User: The target is a ketosteroid isomerase-related protein from Pseudomonadota.

Target sequence: MSTEANVAVARQFYDCFSAGDLEGVMATMSEDARFRVPGKPDEFGSAGWYDKAKIRRLFELMISRLKNGLRMEVLSVLADGDRVALEVASDGELENGRRYNNEYFVLFTIANGKIKEVREYNDTLHAYKTWIED

Starting antibody Fv, each chain numbered sequentially: VH: QVQLVESGGGLIQPGGSLRLSCAASGFTIRGFYMSWVRQAPGKGLEWVSVILFNGDTNYADSVKGRFTISRDNSKNTLYLQMNSLRAEDTAVYYCARAKFLPSTIEYWGQGTLVTVSS VL: QSALTQPPSASGSPGQSVTISCTGTSSDIGAYDYVSWYQQHPGKAPKLMIYEVSKRPSGVPDRFSGSKSGNTASLTVSGLQAEDEADYYCSSVSSDWTSVVFGGGTKLTVL

The two are predicted to dock like this:
């Protein structure tokens, strides 16, 4: 597929996320997809590599704690062949009143029009303070 | 070095209450799935309860309404409050740290024995 | 909560291979690759031997291997040694991912 088509797949992932369309998010991913959640596993128990079914569950748990979903805005794009890097900002409010407005740099690998691999990098301190800290 | 140390087991009469503690070291429990698993003498493993990193809890049907899992993040300690105890609750109770999936238990404590007998 | 079915016992001679089965349903083992296996020696806590069907934690010898087919997962212990004599339990996650189901356990005897 063209680089432009690969970028469109990666953008669709976040467009579906912002629309609250979890089925649409998952449909962008191949059945053998892997998703890396950032952090040190011994310090952040949610960190590590997830298969498609596990990452769906993580997204469900996150969404269950949000008042009105999570807006994901693509700020910039770098792409080469089957690799697409997106700079992303999130914004949402948890049921406990905390605001989650993280910043991400995310590397997608696209194969056959589907996301095969995601390496997410973000502000892990903000993630910890929002989702984990008392 | 990850360690889990259970305490609070003992002999109690049916209908009584007991609180188990699990002191964790080498990691911060808040960010992990934490579970209680029990094993009756001479029997197999039985899952009891889980607390997820987001604070959600779940319980085996056999203990639902009687047992409460909780944590004190300032003390890095997991608890199991056991009320309305029955003879069938007699078991060694293990504290457990799991990966994202509660079924994958990486670390186990050595257990604490609870005996429910008149 | 549903139970996973294991044979109550298995045996083999030193150097042989033994396979222990763990049968669930299309809603757990059949649906997902989230089977774990635990080894428990008498008087000791269980130890994780295999996770996610076939992955080994650091420090577990490669003579322990796991697989699944349909609704049945298998633990294979090759090159049996005396210290492999223990109880073995499988586990899976429930369909809602918030409960754990264990097998009934298999006592492995090394002859």
């Amino acid at each position: 597929m063209s680089t432009e088509a690969n970028v469109a797949v990666a953008r669709q992932f976040y467009d579906c996320f912002s629309a609250g369309d979890l089925e649409g998010v998952m449909a962008t991913m191949s059945e053998d997809a892997r998703f890396r959640v950032p952090g040190k596993p011994d310090e952040f128990g949610s960190a590590g590599w997830y298969d498609k079914a596990k990452i769906r569950r993580l997204f469900e748990l996150m969404i269950s704690r949000l008042k009105n979903g999570l807006r994901m805005e693509v700020l910039s794009v770098l792409a080469d062949g089957d690799r697409v890097a997106l700079e992303v900002a999130s914004d949402g409010e948890l049921e406990n009143g905390r605001r989650y407005n993280n910043e991400y740099f995310v590397l997608f690998t696209i194969a056959n029009g589907k996301i095969k691999e995601v390496r997410e990098y973000n502000d892990t301190l903000h993630a910890y303070k929002t989702w984990i800290e008392d | 070095q990850v360690q889990l140390v259970e305490s609070g087991g003992g002999l109690i009469q049916p209908g009584g209450s007991l609180r188990l503690s699990c002191a964790a070291s080498g990691f911060t429990i808040r960010g992990f799935y934490m579970s209680w698993v029990r094993q009756a003498p001479g029997k197999g493993l039985e899952w009891v309860s889980v607390i997820l990193f987001n604070g959600d809890t779940n319980y085996a049907d056999s203990v639902k309404g009687r047992f409460t899992i909780s944590r004190d993040n300032s003390k890095n300690t997991l608890y199991l409050q056991m009320n309305s105890l029955r003879a069938e609750d007699t078991a060694v109770y293990y504290c457990a740290r799991a990966k994202f999936l509660p079924s994958t238990i990486e670390y186990w404590g050595q257990g604490t024995l609870v005996t429910v007998s008149s | 909560q549903s139970a996973l079915t294991q044979p109550p016992s298995a045996s083999g001679s030193p150097g042989q291979s033994v396979t222990i089965s763990c049968t669930g349903t299309s809603s757990d083992i059949g649906a997902y690759d989230y089977v774990s296996w635990y080894q428990q020696h008498p008087g000791k806590a269980p130890k994780l031997m295999i996770y996610e069907v076939s992955k080994r934690p650091s420090g577990v010898p490669d003579r322990f291997s796991g697989s699944k087919s349909g609704n049945t997962a298998s633990l294979t212990v090759s090159g049996l040694q005396a210290e492999d004599e223990a109880d073995y339990y499988c586990s899976s996650v429930s369909s809602d991912w918030t409960s754990v189901v264990f097998g009934g356990g298999t006592k492995l005897t090394v002859l």

Advisor: All structures and outcomes here are computed predictions, untested by experiment.

User: What does the light-chain swap V93L do?

Advisor: Val93, in CDR-L3, has no steady contact with the target. The mutant is far less likely to bind, by the model, and has no reliable pose. Contacts don't explain this, and the starting design remains the parent.

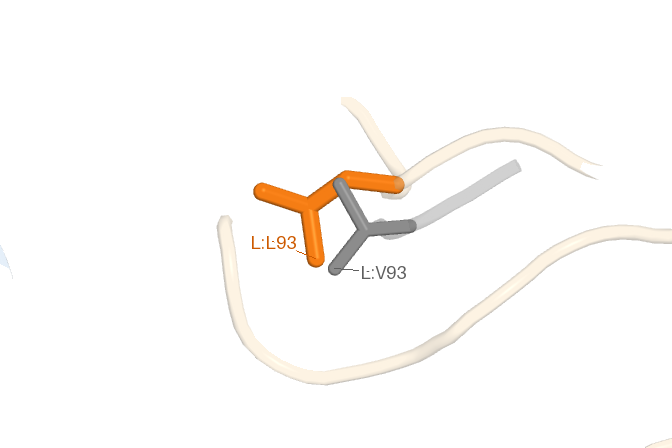
Light-chain V93L, with no target residue near enough to draw; close-ups show old side chains gray, new ones orange and target residues blue. In every panel, a dashed line is a polar contact in that particular model; the text follows the consensus of the predictions, so the two can differ.

User: And light-chain D96L, in the same loop?

Advisor: Asp96 only grazes the target's Arg57. Predicted binding is much weaker, with no dependable pose, so the swap is dropped. Losing a negative charge near that arginine may matter, though so faint a contact is thin evidence.

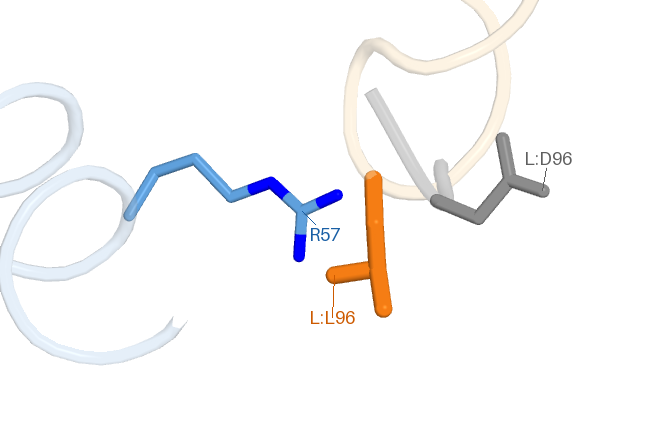
Light-chain D96L, overlaid on the parent's pose, near target Arg57.

User: What about heavy-chain R30S and N54G together?

Advisor: Arg30, in CDR-H1, lies against target residues Ile132 to Asp134, hydrogen-bonding to the Ile132 backbone and forming a salt bridge with Asp134. Asn54, in CDR-H2, rests on the target's Arg65 and bonds to it through its backbone.

The pair is predicted to strengthen binding greatly, and this mutant becomes the parent. Ser30 hydrogen-bonds to target Tyr128, while Gly54 brushes Trp131, Ile132 and Asp134. Heavy-chain framework Arg71 now makes a salt bridge with Asp134. Heavy-chain Phe53 leaves target Leu58, gaining contact with Gly45 and a backbone hydrogen bond to Arg65. Smaller residues may let the target's C-terminal end settle closer, but neither swap can be credited alone.

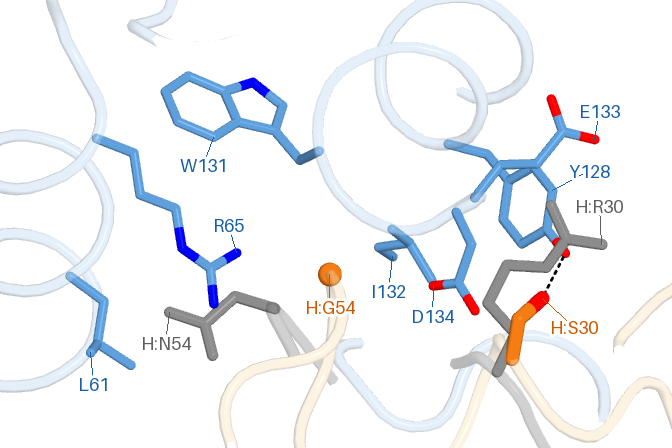
Heavy-chain R30S and N54G, with target Arg65, Tyr128 and Trp131 to Asp134.

User: How does heavy-chain G54D fare?

Advisor: Gly54 lightly touches the target's Trp131, Ile132 and Asp134. The mutant is a far poorer predicted binder and lacks a reliable pose, so glycine stays. Aspartate may crowd this spot and repel Asp134, or disfavor a turn that glycine makes easily.

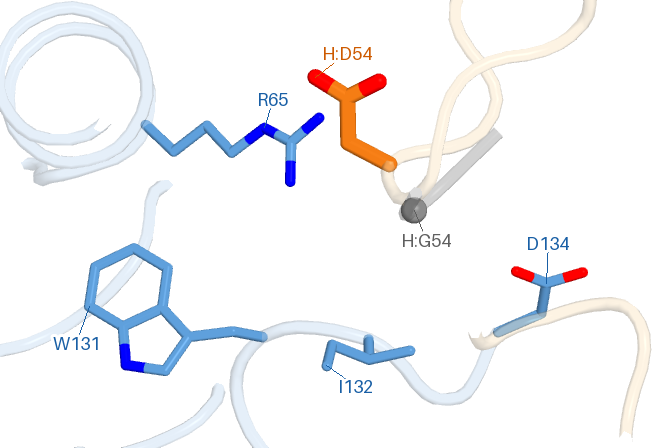
Heavy-chain G54D, overlaid on the parent's pose, with target Arg65, Trp131, Ile132 and Asp134.

User: What happens with heavy-chain F32H?

Advisor: Phe32, in CDR-H1, sits against Glu43 and Gly45 in a target loop. The swap is predicted to weaken binding sharply, leaving no trustworthy pose. Histidine's smaller, more polar ring probably covers this loop less well. The parent keeps Phe32.

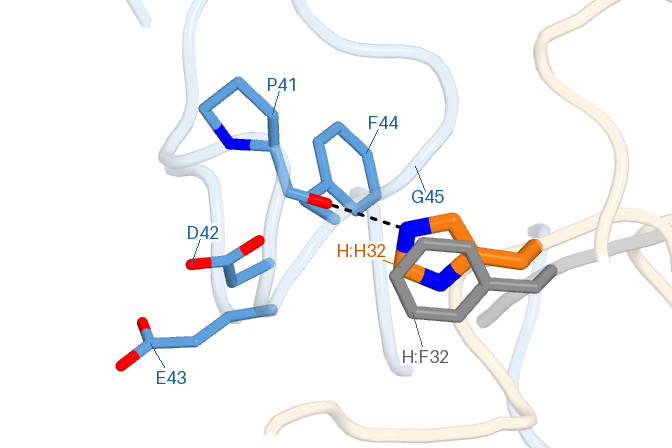
Heavy-chain F32H beside the target loop from Pro41 to Gly45.

User: And heavy-chain P102E, in CDR-H3?

Advisor: Pro102 makes no lasting target contact. Predicted binding is stronger, and the swap joins the parent. Glu102 forms a salt bridge with the target's Lys54, a likely source of the gain.

Its heavy-chain neighbors also shift. Phe100 trades packing against target Lys54 and Arg57 for contact with Ser46 and a backbone hydrogen bond to Lys54. Leu101 gains Arg57, and Lys99 leaves Gly45.

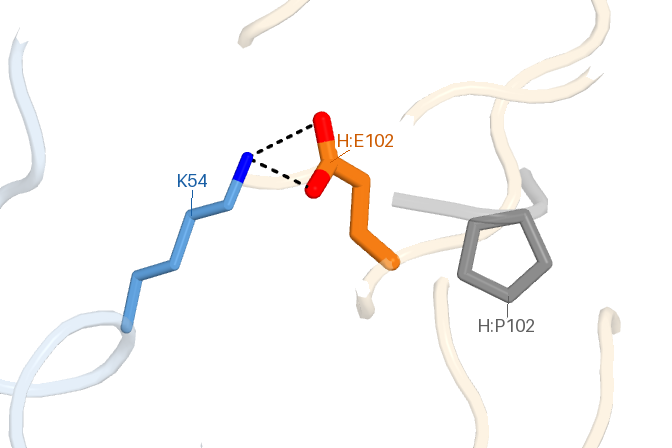
Heavy-chain P102E near target Lys54, with the old binder overlaid on the new pose.

User: What does light-chain W97G do?

Advisor: Trp97, in CDR-L3, leans on Ala53, Lys54 and Arg57 of a target helix. The mutant is a better predicted binder and becomes the parent.

Gly97 only skims Arg57, but heavy-chain CDR-H1 engages more of the target: Phe27 meets Asp42, Thr28 makes a backbone-to-backbone hydrogen bond with it, and Phe32 reaches Phe44. A few contacts go, including heavy-chain Phe100 with target Tyr50 and light-chain Tyr32 with target Ala53. Despite its own contacts, the bulky tryptophan may have held the antibody at a less favorable angle.

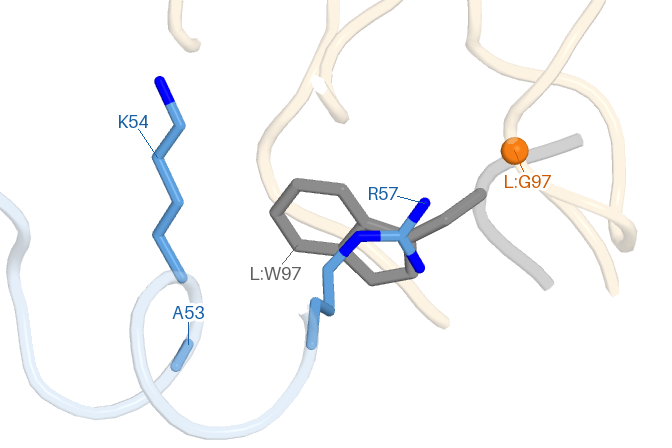
Light-chain W97G facing target Ala53, Lys54 and Arg57.

User: What if heavy-chain E102D is combined with light-chain G97W?

Advisor: Glu102 lies against target Lys54 and pairs with its charge, while Gly97 grazes Arg57. Predicted binding is weaker, so neither swap is kept.

Asp102 preserves the salt bridge, and Trp97 regains its helix contacts, but heavy-chain Phe27 and Thr28 lose target Asp42. This reverses what W97G brought, making tryptophan the likely cause, though a cost from the shorter acid can't be excluded.

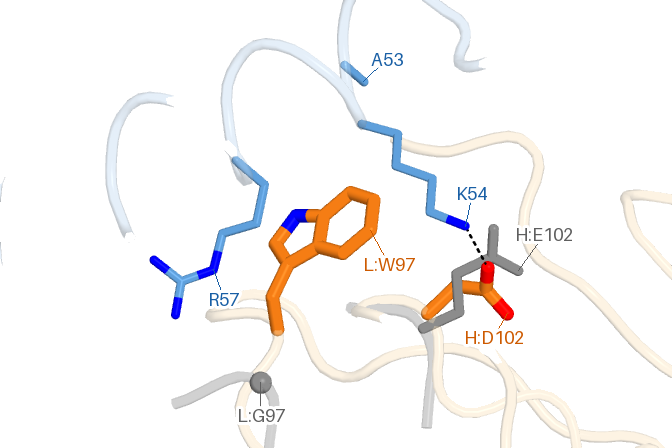
Light-chain G97W and heavy-chain E102D, with target Ala53, Lys54 and Arg57.

User: How does light-chain V93L fare on this parent?

Advisor: Val93 now lightly touches the target's Arg57. Predicted binding is about the same, and the parent stands. Leu93 makes a similarly faint contact, while light-chain Tyr32 loses Arg57. The same swap did badly in the starting design, so its effect apparently depends on the rest of the binder.

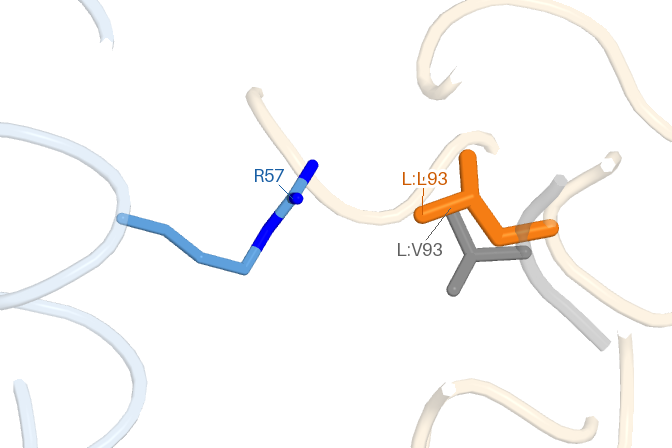
Light-chain V93L near target Arg57.

User: And light-chain V93L together with heavy-chain S103Q?

Advisor: Val93 brushes target Arg57, and Ser103, in CDR-H3, has no steady contact. The mutant is about as likely to bind as the parent, by the model, and is set aside.

Neither new residue engages the target steadily. Light-chain Glu52 gains a salt bridge with target Lys54, while heavy-chain Phe100 and Leu101 lose their backbone hydrogen bonds to the helix. These changes may offset each other.

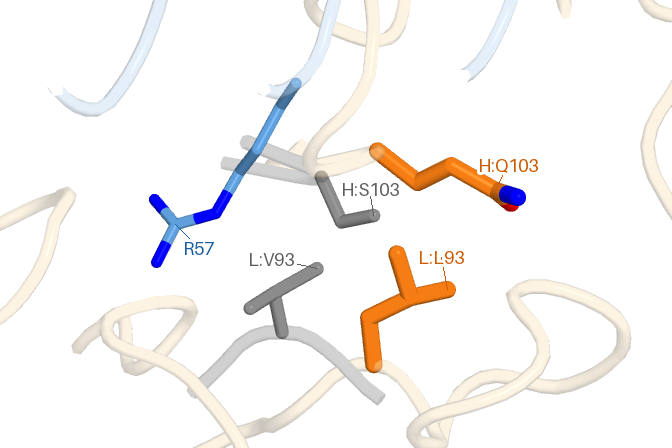
Light-chain V93L and heavy-chain S103Q, with target Arg57.

User: What about light-chain S94G?

Advisor: Ser94, in CDR-L3, makes no consistent target contact. Predicted binding is essentially unchanged, so serine stays. Gly94 also stays clear of the target. Heavy-chain Phe100 regains target Tyr50 and light-chain Gly97 adds a backbone hydrogen bond to Arg57, but extra contacts need not bring a gain.

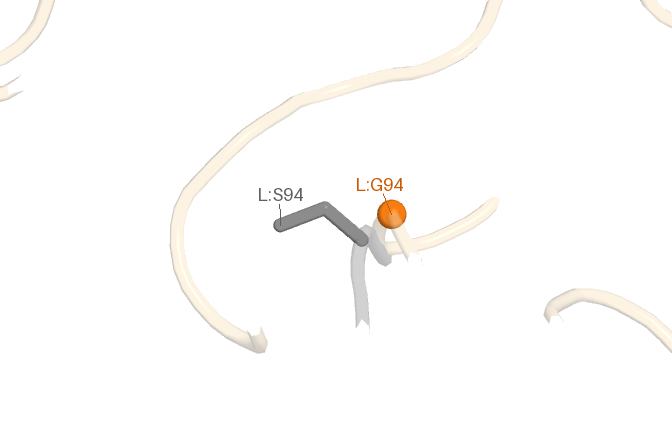
Light-chain S94G, with no target residue near enough to draw.

User: What does heavy-chain L101I change?

Advisor: Leu101, in CDR-H3, nestles against the target's Lys54, Arg57 and Leu58, with a backbone hydrogen bond to Arg57. The swap is predicted to weaken binding and is dropped.

Ile101 touches the same residues, but that hydrogen bond disappears, as does the one from heavy-chain Phe100 to Lys54. Light-chain Tyr34 also loses Arg57. Isoleucine branches closer to the backbone, which may distort the loop's fit.

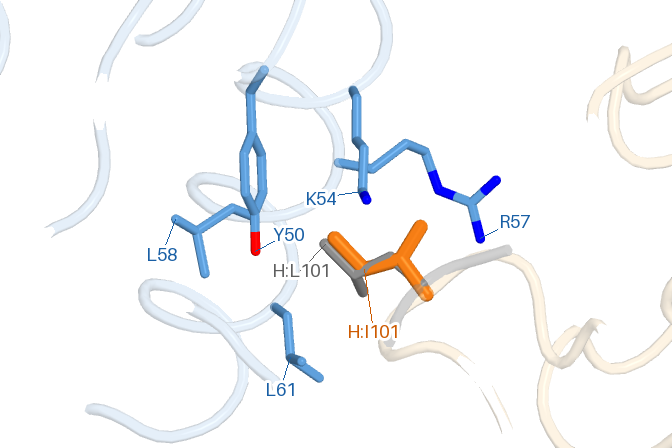
Heavy-chain L101I among target Tyr50, Lys54, Arg57, Leu58 and Leu61.

User: And heavy-chain E102P?

Advisor: Glu102 rests against target Lys54 in a salt bridge. The mutant is a much poorer predicted binder, so glutamate stays.

Pro102 hardly reaches Lys54. Heavy-chain Phe100 loses its backbone bond to that lysine, and heavy-chain Phe32 loses target Phe44. Light-chain Glu52 pairs with Lys54 instead, evidently without compensating. Both the missing charge and proline's rigid backbone could contribute.

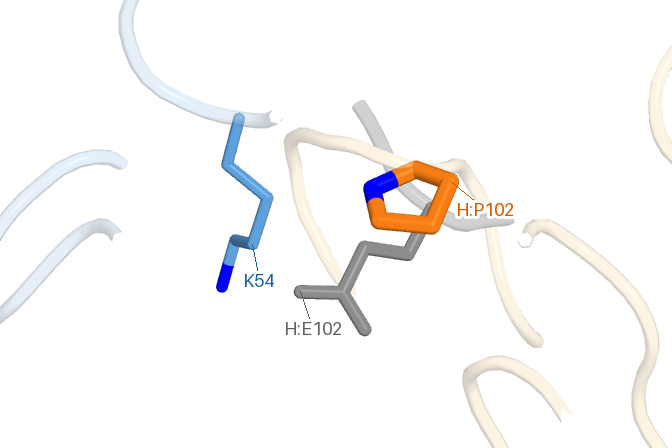
Heavy-chain E102P beside target Lys54.

User: How does heavy-chain F32Y fare?

Advisor: Phe32 now spans the target loop from Asp42 to Gly45. Predicted binding is weaker, and the parent is retained. Tyr32 hydrogen-bonds to the backbone of target Pro41 but keeps its packing only with Gly45. The hydroxyl may pull the ring out of place. As with histidine, a more polar ring seems to suit this site less well.

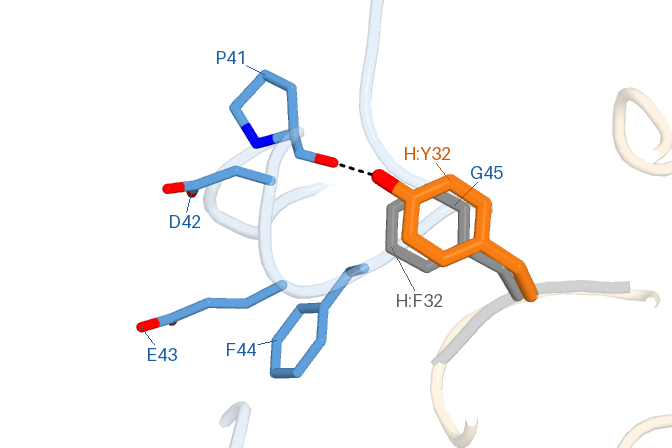
Heavy-chain F32Y beside target Pro41 to Gly45.

User: Which design is best overall?

Advisor: It is the parent carrying heavy-chain R30S, N54G and P102E with light-chain W97G. Its predicted binding is far stronger than the starting design's, and its interface is modelled with confidence.

Final sequence: VH: QVQLVESGGGLIQPGGSLRLSCAASGFTISGFYMSWVRQAPGKGLEWVSVILFGGDTNYADSVKGRFTISRDNSKNTLYLQMNSLRAEDTAVYYCARAKFLESTIEYWGQGTLVTVSS VL: QSALTQPPSASGSPGQSVTISCTGTSSDIGAYDYVSWYQQHPGKAPKLMIYEVSKRPSGVPDRFSGSKSGNTASLTVSGLQAEDEADYYCSSVSSDGTSVVFGGGTKLTVL

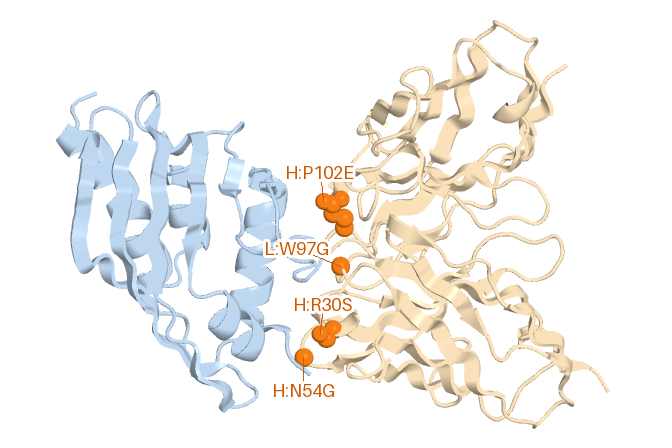
The final complex, with the target pale blue, the binder pale orange and side chains that differ from the start as orange spheres.

User: What does this target want from a binder?

Advisor: The predictions favor engaging three patches. On the target helix bearing Lys54, Arg57, Leu58 and Leu61, heavy-chain Phe100 and Leu101 supply hydrophobic packing and backbone hydrogen bonds, flanked by light-chain Tyr32 and Tyr34. Heavy-chain position 102 does best with an acid to pair with Lys54, and glutamate is the best-supported choice.

The target loop from Asp42 to Gly45 suits a nonpolar aromatic ring at heavy-chain Phe32, backed by Phe27 and backbone hydrogen bonds from Thr28 and Gly31. Near the target's C-terminus, the small heavy-chain pair Ser30 and Gly54 is favored, bonding to Tyr128 and Ile132 respectively, while heavy-chain Arg71 and Asn73 hold Asp134.

The predictions argue against histidine or tyrosine at heavy-chain 32, aspartate at 54, isoleucine at 101 and proline at 102. In the light chain, they favor glycine over tryptophan at 97 and disfavor leucine at 96, though that was tried only in the starting design.